An isoleucine on a short helix, with an arginine beside it, marked the middle of this site on a GAF domain-containing protein from Anaerobacillus. A phenylalanine-bearing loop lay to one side, and a hairpin and a second helix to the other.

Target sequence: MNKSDKLDELRLEIGMIADQVNSRHEFYLGIITTIARHIPEYFGVAIYQCIDNYYSIFASYGNISENLNVKFGDGMFSICSIRGKVTIHNELCATRAYAPFYNGQHVIGVLYVEVHNVKYEVTDEDRIFLQEVTRYIEVRGRQYENSVVDNNDV

Starting binder, an 86-residue minibinder: MEKYRFFKVEIDGKEYEVAFLEDEDGEYLMVRLPYRPDKTLKFVKDENGRWVKRIKNIGEDYSYFKLTPLDEEERELVEEILRKLR

Predicted starting complex, target first:
Amino acid sequence: MNKSDKLDELRLEIGMIADQVNSRHEFYLGIITTIARHIPEYFGVAIYQCIDNYYSIFASYGNISENLNVKFGDGMFSICSIRGKVTIHNELCATRAYAPFYNGQHVIGVLYVEVHNVKYEVTDEDRIFLQEVTRYIEVRGRQYENSVVDNNDV
Amino acid sequence: MEKYRFFKVEIDGKEYEVAFLEDEDGEYLMVRLPYRPDKTLKFVKDENGRWVKRIKNIGEDYSYFKLTPLDEEERELVEEILRKLR
């Protein structure tokens, strides 16, 4: 199965997650575990939430070499958030992808992927896929934000 | 060449955290609100040199970025930030 077909199958499976879970934690965890199961070359997959002045790991699968808490303004988490784009950072032995997601102007979090296999090339197909996942999070994740008792308007 | 700056700005006794990015695509501001620490504001400089809001608009089945004019409070905030960038 080529990468394009693999990603198409993955999109379909991810698209069903919001109908199968009942909480934001289950939603995020379902997404990252589904990605990791279908793309084993994604050595680590995580979702960081932007809370207060930190991007803090909320859920992860595999091996994550990034810090568990990254201060607002530091590094690629902030850069991808300000750009509004999936940001790919290539290093000698690893490639990292940072896909931000939003509600309005507010950055909610970042989908993070870490690839260590030099044979796996992170391409525009991966970038587009990660962007589509963040759009899914933005569209369907709202239903978990508005648990009536947890709305912190003011 | 990309230019990234992170700094703090005090406005009316409140401390804002500001990230500024300039790259080949434009100039960006991201501002964390001290009284709403879970909220950020994002601004971009449009093709006419005016600062505008950049908002993720979320529909029923899709989402996309939208540029909208600043209101008066946002304009004042951006102007003060830009003065301190100098």
């Amino acid at each position: 199965m080529n990468k394009s077909d693999k990603l198409d199958e993955l999109r379909l499976e991810i698209g069903m997650i919001a109908d199968q879970v009942n909480s934001r934690h289950e939603f995020y965890l379902g997404i990252i575990t589904t990605i990791a199961r279908h793309i084993p070359e994604y050595f680590g997959v995580a979702i960081y939430q932007c809370i207060d002045n930190y991007y803090s790991i909320f859920a992860s699968y595999g091996n994550i070499s990034e810090n568990l808490n990254v201060k607002f303004g530091d590094g690629m988490f902030s850069i991808c958030s300000i750009r509004g784009k999936v940001t790919i950072h290539n290093e000698l032995c690893a490639t990292r992808a940072y896909a931000p997601f939003y509600n309005g102007q507010h950055v909610i979090g970042v989908l993070y992927v870490e690839v260590h296999n030099v044979k796996y090339e992170v391409t525009d197909e991966d970038r587009i896929f990660l962007q589509e996942v963040t759009r899914y999070i933005e569209v369907r994740g709202r239903q978990y934000e508005n648990s009536v008792v947890d709305n912190n308007d003011v | 060449m990309e230019k990234y700056r992170f700094f703090k700005v005090e406005i009316d006794g409140k401390e804002y955290e500001v990230a500024f990015l300039e790259d080949e695509d434009g100039e960006y501001l991201m501002v964390r609100l001290p009284y709403r620490p879970d909220k950020t504001l994002k601004f971009v400089k449009d093709e006419n040199g005016r600062w505008v809001k950049r908002i993720k608009n979320i529909g029923e089945d899709y989402s996309y970025f939208k540029l909208t004019p600043l209101d008066e409070e946002e304009r004042e905030l951006v102007e003060e930030i830009l003065r301190k960038l100098r």

All structures and binding effects here came from model predictions, so experiments might show something different.

The binder's strands lay across that isoleucine, target I82, and its neighbor R83. They reached target F72 in the loop, Y102 to V107 in the hairpin, and E138 to R142 on the second helix. Each step made swaps in the binder and was compared with the parent, meaning the best design up to that point.

In step 1, the model suggested that R32Y with P37A did not affect recognition of the target. On strand 3, tyrosine rested against target D52, N53 and F72 just as arginine had. Loop residue 37 lost its contact and backbone hydrogen bond with target D52, apparently at little net cost. The starting design remained the parent.

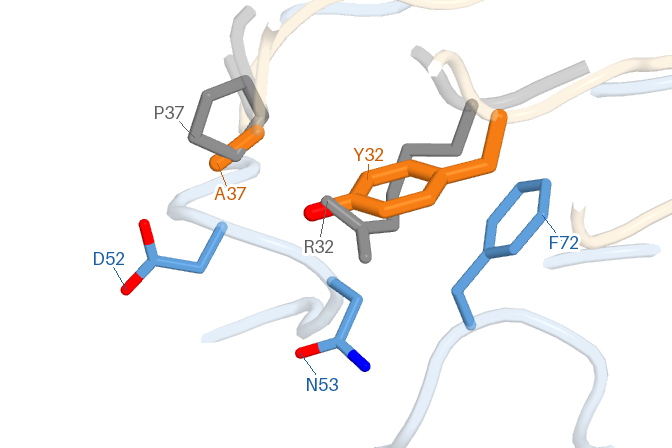
R32Y and P37A near target D52, N53 and F72, with old side chains in gray, new ones in orange and target residues in blue. Only one of the repeated predictions is pictured each time, with dashes for its possible hydrogen bonds; the text counts only contacts that most of the models share.

Once Y4F and I58D were made in step 2, the predicted interaction was severely undermined. Without its hydroxyl, residue 4 on strand 1 no longer hydrogen-bonded to the backbone of target G73. On strand 5, I58 had lain against target E138, V139 and R142, whereas aspartate reached only R142. Its new salt bridge there may have been poor compensation for the lost hydrophobic cover.

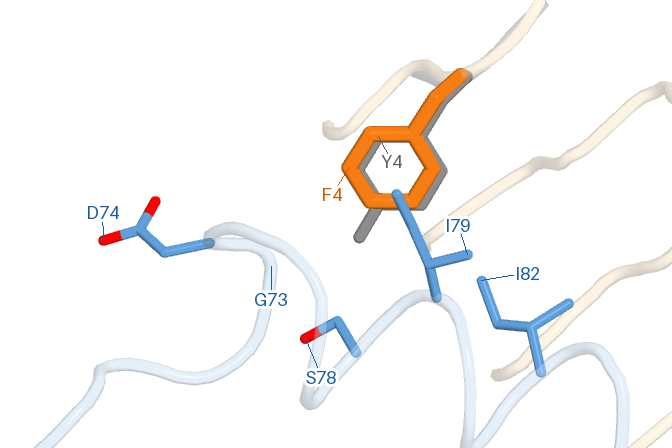
Y4F beside target G73, I79 and I82.

The step 3 variant, L21Y with K56Q, had much lower predicted affinity than the parent. Tyrosine on strand 2 kept leucine's contacts with target I82 and R83 and added I79. On strand 5, glutamine replaced the salt bridge to target E138 with a neutral hydrogen bond, and binder E2 also lost its salt bridge to target R83. Weaker charge pairing was one plausible cause.

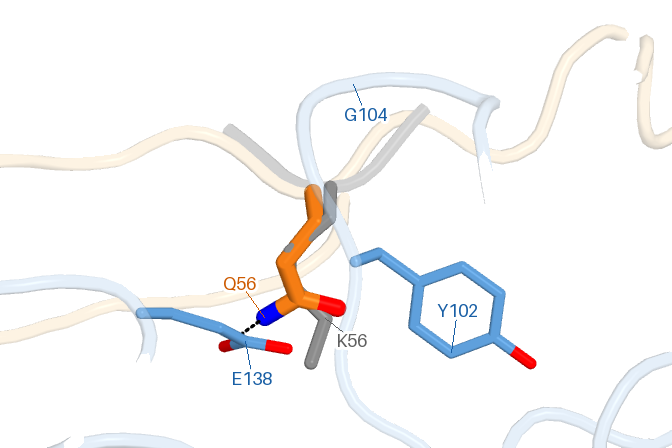
K56Q with target Y102, G104 and E138.

Predicted affinity after I55N and G59L, in step 4, was sharply reduced. I55 on strand 5 had covered target G104 and Q105, while asparagine met only Q105. Leucine at loop position 59 lost glycine's faint contact with target V139. These small changes hardly explained the result, though replacing a flexible glycine could have strained the loop.

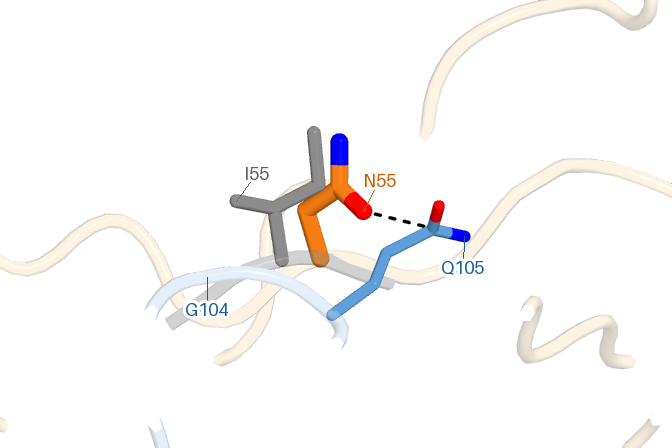
I55N next to target G104 and Q105.

In terms of predicted binding, step 5, L29A with D38T, was an improvement over the parent. L29 on strand 3 had only grazed target I82, and alanine stayed clear. Loop residue 38 exchanged a backbone hydrogen bond to target H106 for contact and a hydrogen bond with D52, while binder Y4 and A19 settled against target I82. Removing a negative charge near D52 may have helped, although neither swap was tested alone. Both were carried forward.

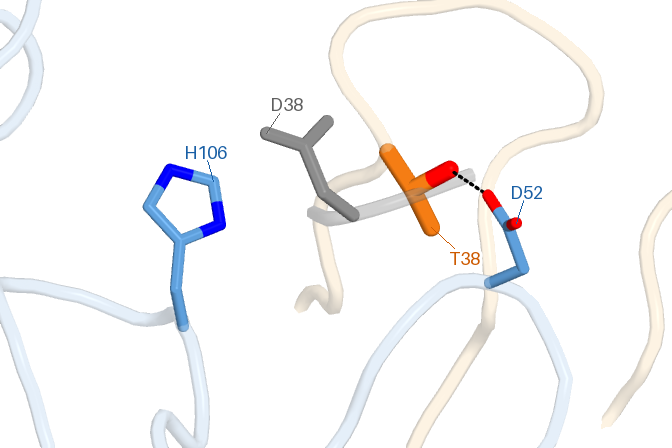
D38T with target D52 and H106.

In step 6, T40S with K42R likely favored complex formation. Both sat on strand 4, facing the target hairpin. Serine gave up threonine's bonds to target H106 and V107 and paired backbone to backbone with Q105. Arginine left target S81 and I82, which lysine had reached, to lie along Y102, Q105 and V107 and hydrogen-bond to the backbone of G104 and Q105. Its guanidinium group, able to donate several hydrogen bonds, probably suited the exposed carbonyls. This variant became the parent, and in it binder T38 lay against target H106 and V148.

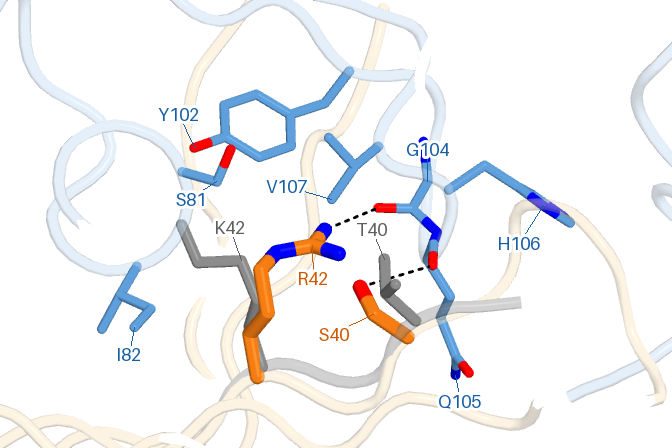
K42R and T40S among target S81, I82, Y102 and G104 to V107.

For step 7, the model suggested that Y4F with E22K hindered recognition of the target. Phenylalanine kept the contacts with target G73, I79 and I82 but again lacked the hydrogen bond to G73. Residue 22 on strand 2 stayed off the interface in either form, so the missing hydroxyl was the likelier cause, though the charge reversal could have acted indirectly.

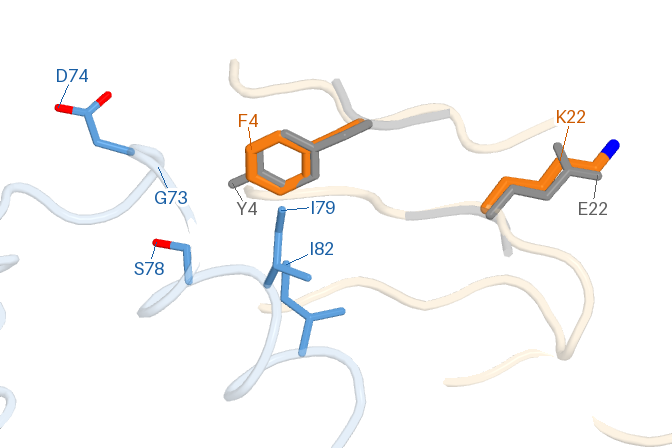
Y4F and E22K, with target G73, I79 and I82.

Once D25N and R54K were made in step 8, the modelled interaction was weakened. The neutral amide at loop position 25 lost the salt bridge to target K85. On strand 5, R54 had hydrogen-bonded to the backbone of target I82 and R83, where carbonyls at a helix end welcome positive donors. Lysine kept the charge but not those bonds, and either loss could have mattered.

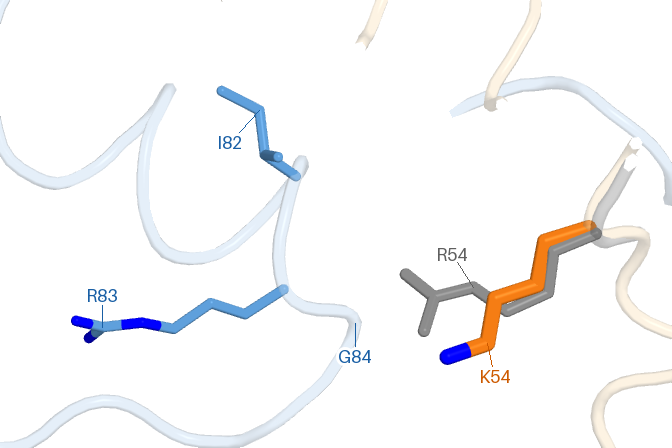
R54K near target I82, R83 and G84.

The step 9 variant, K56N with R86Q, had far lower predicted affinity. Asparagine retained the backbone pairing with target G104 and a hydrogen bond to E138, but lost the salt bridge and the close fit against E138. Since the binder's terminal residue 86 made no lasting contact before or after, suspicion fell mainly on the loss of lysine's length and charge.

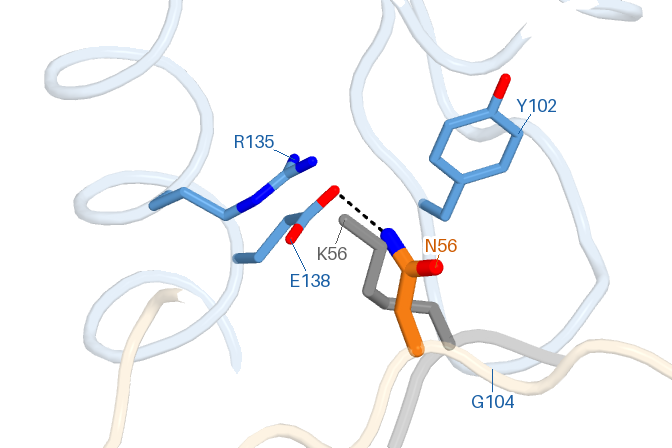
K56N with target Y102, G104 and E138.

Predicted affinity after A19T and R42M, in step 10, was reduced. Threonine on strand 2 touched target I82, as alanine had. Methionine lay against target S81 and V107, leaving Y102 and Q105 and forming none of arginine's hydrogen bonds. A nonpolar chain seemed a poor match for the hairpin backbone, although binder F6 and E17 also drew away from target F72.

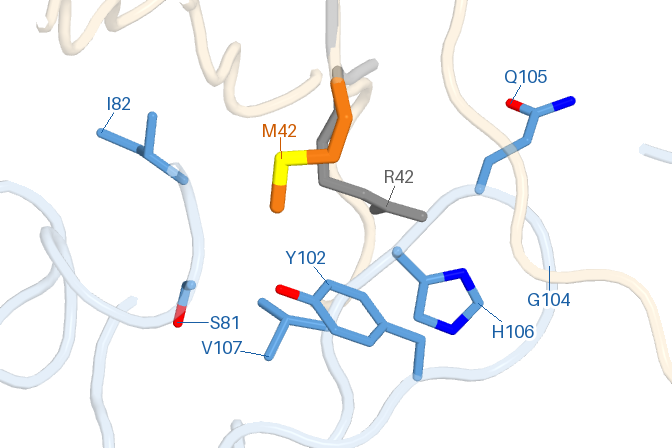
R42M among target S81, Y102, G104, Q105 and V107.

In terms of predicted binding, step 11, F6T with K53Q, was neither a gain nor a loss. Threonine on strand 1 kept contact with target G73 but lost phenylalanine's contact with F72. On strand 5, glutamine hydrogen-bonded to target Q105, which lysine had only brushed. The changes may have cancelled, or both may have mattered little. The parent was kept.

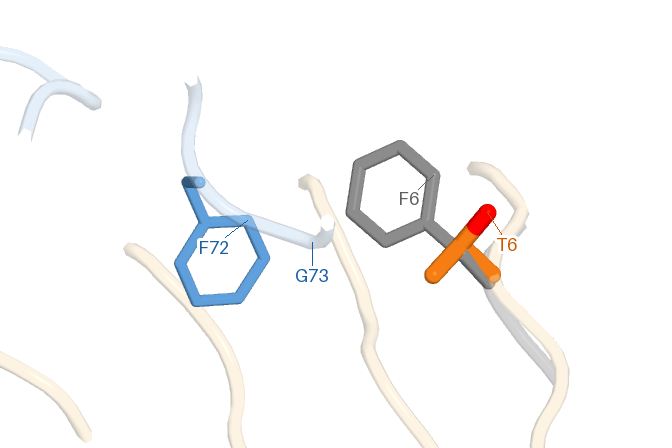
F6T beside target F72 and G73.

In step 12, Y4W with P34A likely disfavored complex formation, and by a wide margin. Tryptophan preserved the hydrogen bond to target G73 and even added contact with S78, while loop residue 34 remained off the interface. Those contacts did not explain the drop. A bulkier ring or a loop loosened by losing proline might have shifted the binder, whose P37 and T38 lost hydrogen bonds to target D52 and V148.

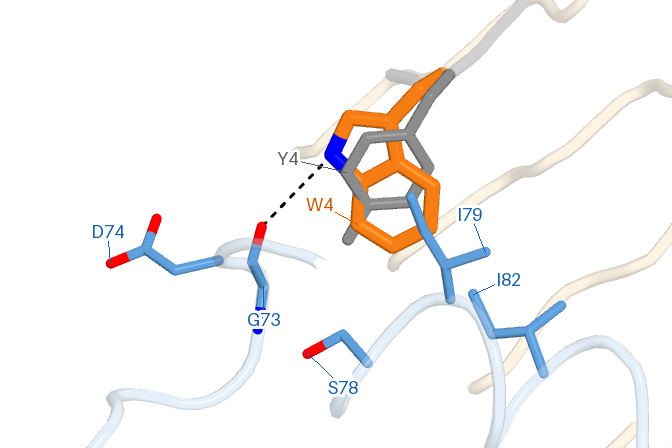
Y4W against target G73, S78, I79 and I82.

For step 13, the model suggested that R42Q with K56S hindered recognition. Glutamine stayed with target Y102 and Q105 but lost V107 and the hydrogen bond to G104. Serine still hydrogen-bonded to target E138, without the salt bridge or lysine's contact with Y102. Both swaps traded a long cation for a shorter neutral group, which probably loosened the hold around the hairpin.

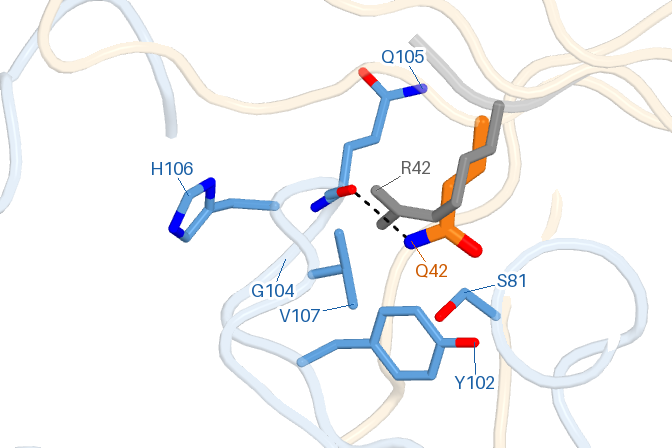
R42Q with target Y102, G104, Q105 and V107.

Once T38N and K56A were made in step 14, the predicted interaction was greatly weakened. Asparagine kept hydrogen bonds to target H106 and V148, but lost threonine's snug fit against them and its backbone pairing with V107. Alanine still paired with target G104 but no longer reached E138. The backbone bond at position 56 thus seemed insufficient by itself, though both swaps may have contributed.

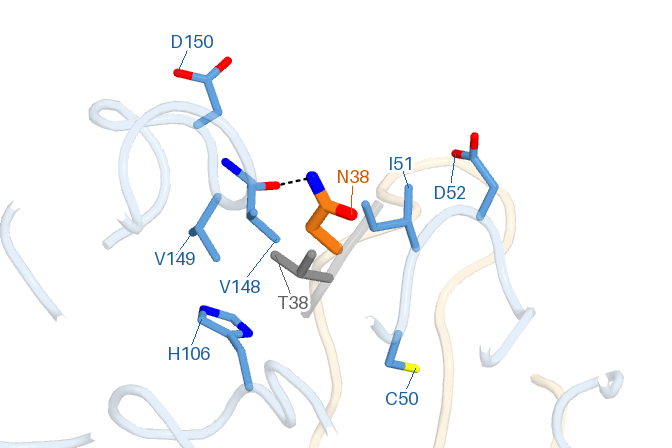
T38N near target H106 and V148.

The step 15 variant, R54F with E60W, had much lower predicted affinity. Phenylalanine, with no side-chain donor, only skimmed target I82 and R83, whose backbone arginine had bonded. Loop residue 60 remained at the fringe of target V139. As with lysine at position 54, losing the bonds to the helix end offered a plausible explanation.

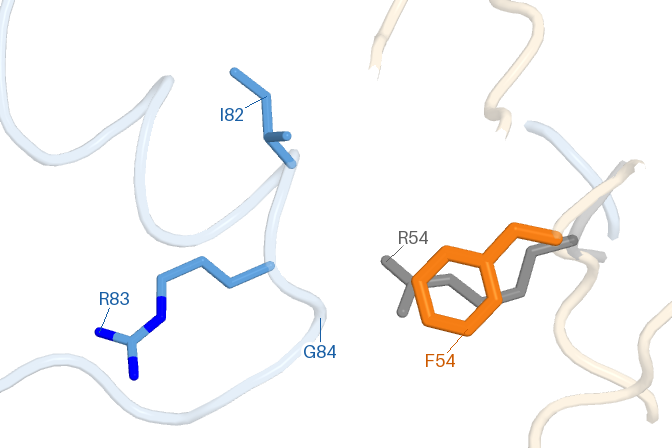
R54F near target I82, R83 and G84.

Predicted affinity after K56V and I58K, in step 16, was heavily reduced. Valine touched target Y102 and E138 but could not form a salt bridge. Lysine at 58 abandoned target E138, V139 and R142 for a hydrogen bond to N103 and a salt bridge to E145. Like aspartate earlier, a charged residue here found a partner while uncovering the helix, probably a poor trade.

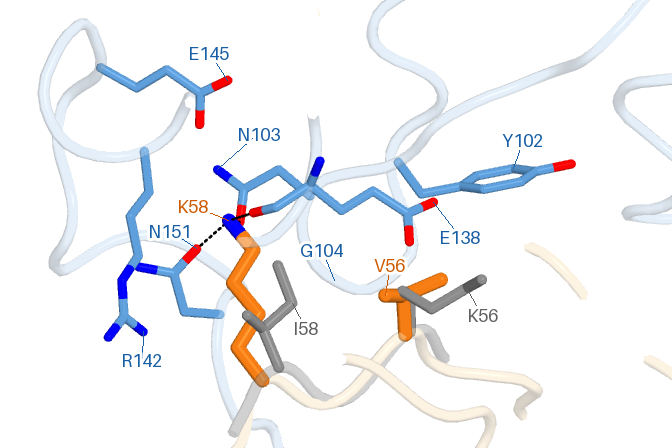
I58K and K56V among target Y102, N103, E138, R142 and E145.

In terms of predicted binding, step 17, L21Y with K53G, was a large move backward. Tyrosine reached target I79 and R83 but this time lost I82, and glycine gave up a slight contact with target Q105. Binder K8 also came close to the like-charged target K71. Both L21Y variants fared badly, hinting that the ring fitted less well than leucine, though glycine could also have destabilized strand 5.

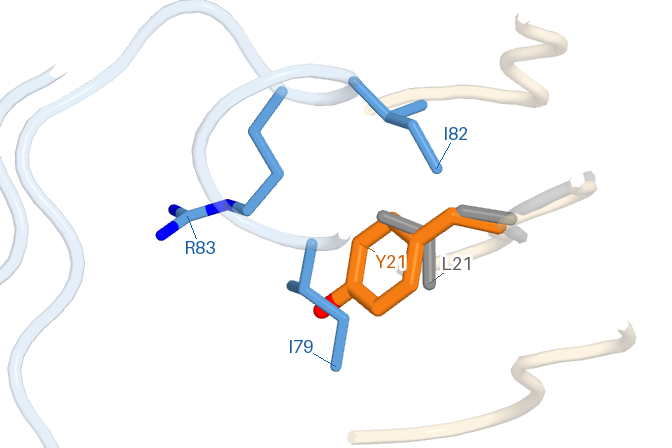
L21Y against target I79, I82 and R83.

In step 18, Y28E with E60M likely disfavored complex formation. On strand 3, tyrosine had lain against target I82 and R83. Glutamate kept only I82 and, despite its charge, formed no salt bridge with R83. Residue 60 again scarcely reached target V139, so the lost aromatic surface was the more apparent explanation.

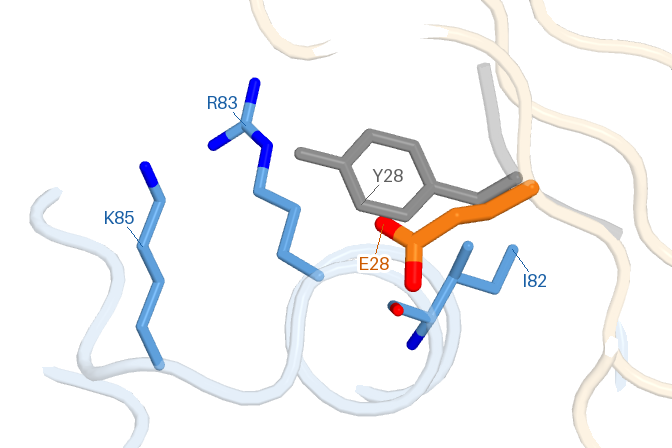
Y28E near target I82, R83 and K85.

The best design overall was therefore the one from step 6, carrying L29A, D38T, T40S and K42R. It was predicted to bind better than the starting design, and its interface was modelled with confidence.

Final binder: MEKYRFFKVEIDGKEYEVAFLEDEDGEYAMVRLPYRPTKSLRFVKDENGRWVKRIKNIGEDYSYFKLTPLDEEERELVEEILRKLR

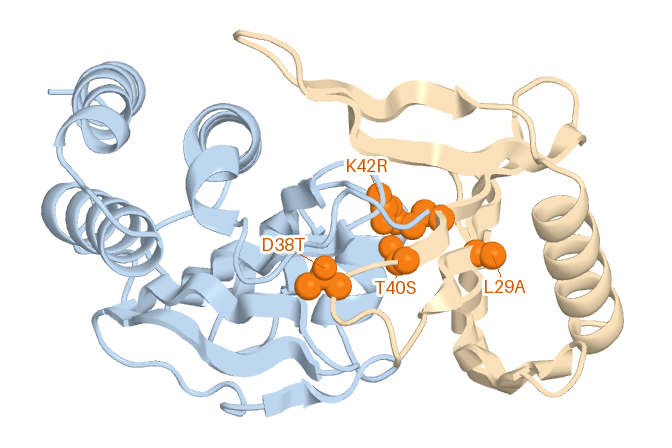
The whole final complex, with the target in pale blue, the binder in pale orange and the side chains that differ from the start as orange spheres.

Because swaps came in pairs, the preferences at single positions remained inferences. Around target I79, I82 and R83, the predictions favored well-fitted hydrophobic cover from binder Y4, L21 and Y28, with the Y4 hydroxyl reaching target G73. They favored arginine at binder positions 42 and 54 to bond the target backbone at the hairpin and helix end, and compact T38 and S40 along the hairpin. At the second helix they favored binder K56, paired with target E138, and nonpolar I58. Binder E2, D23 and D25 complemented target R83 and K85, while positions 6, 32 and 37 appeared more tolerant.

The predictions argued against neutral replacements for binder K56 or R42, charge at position 58, larger rings at 4 or 21, and giving up the backbone hydrogen bonds made by Y4 and R54.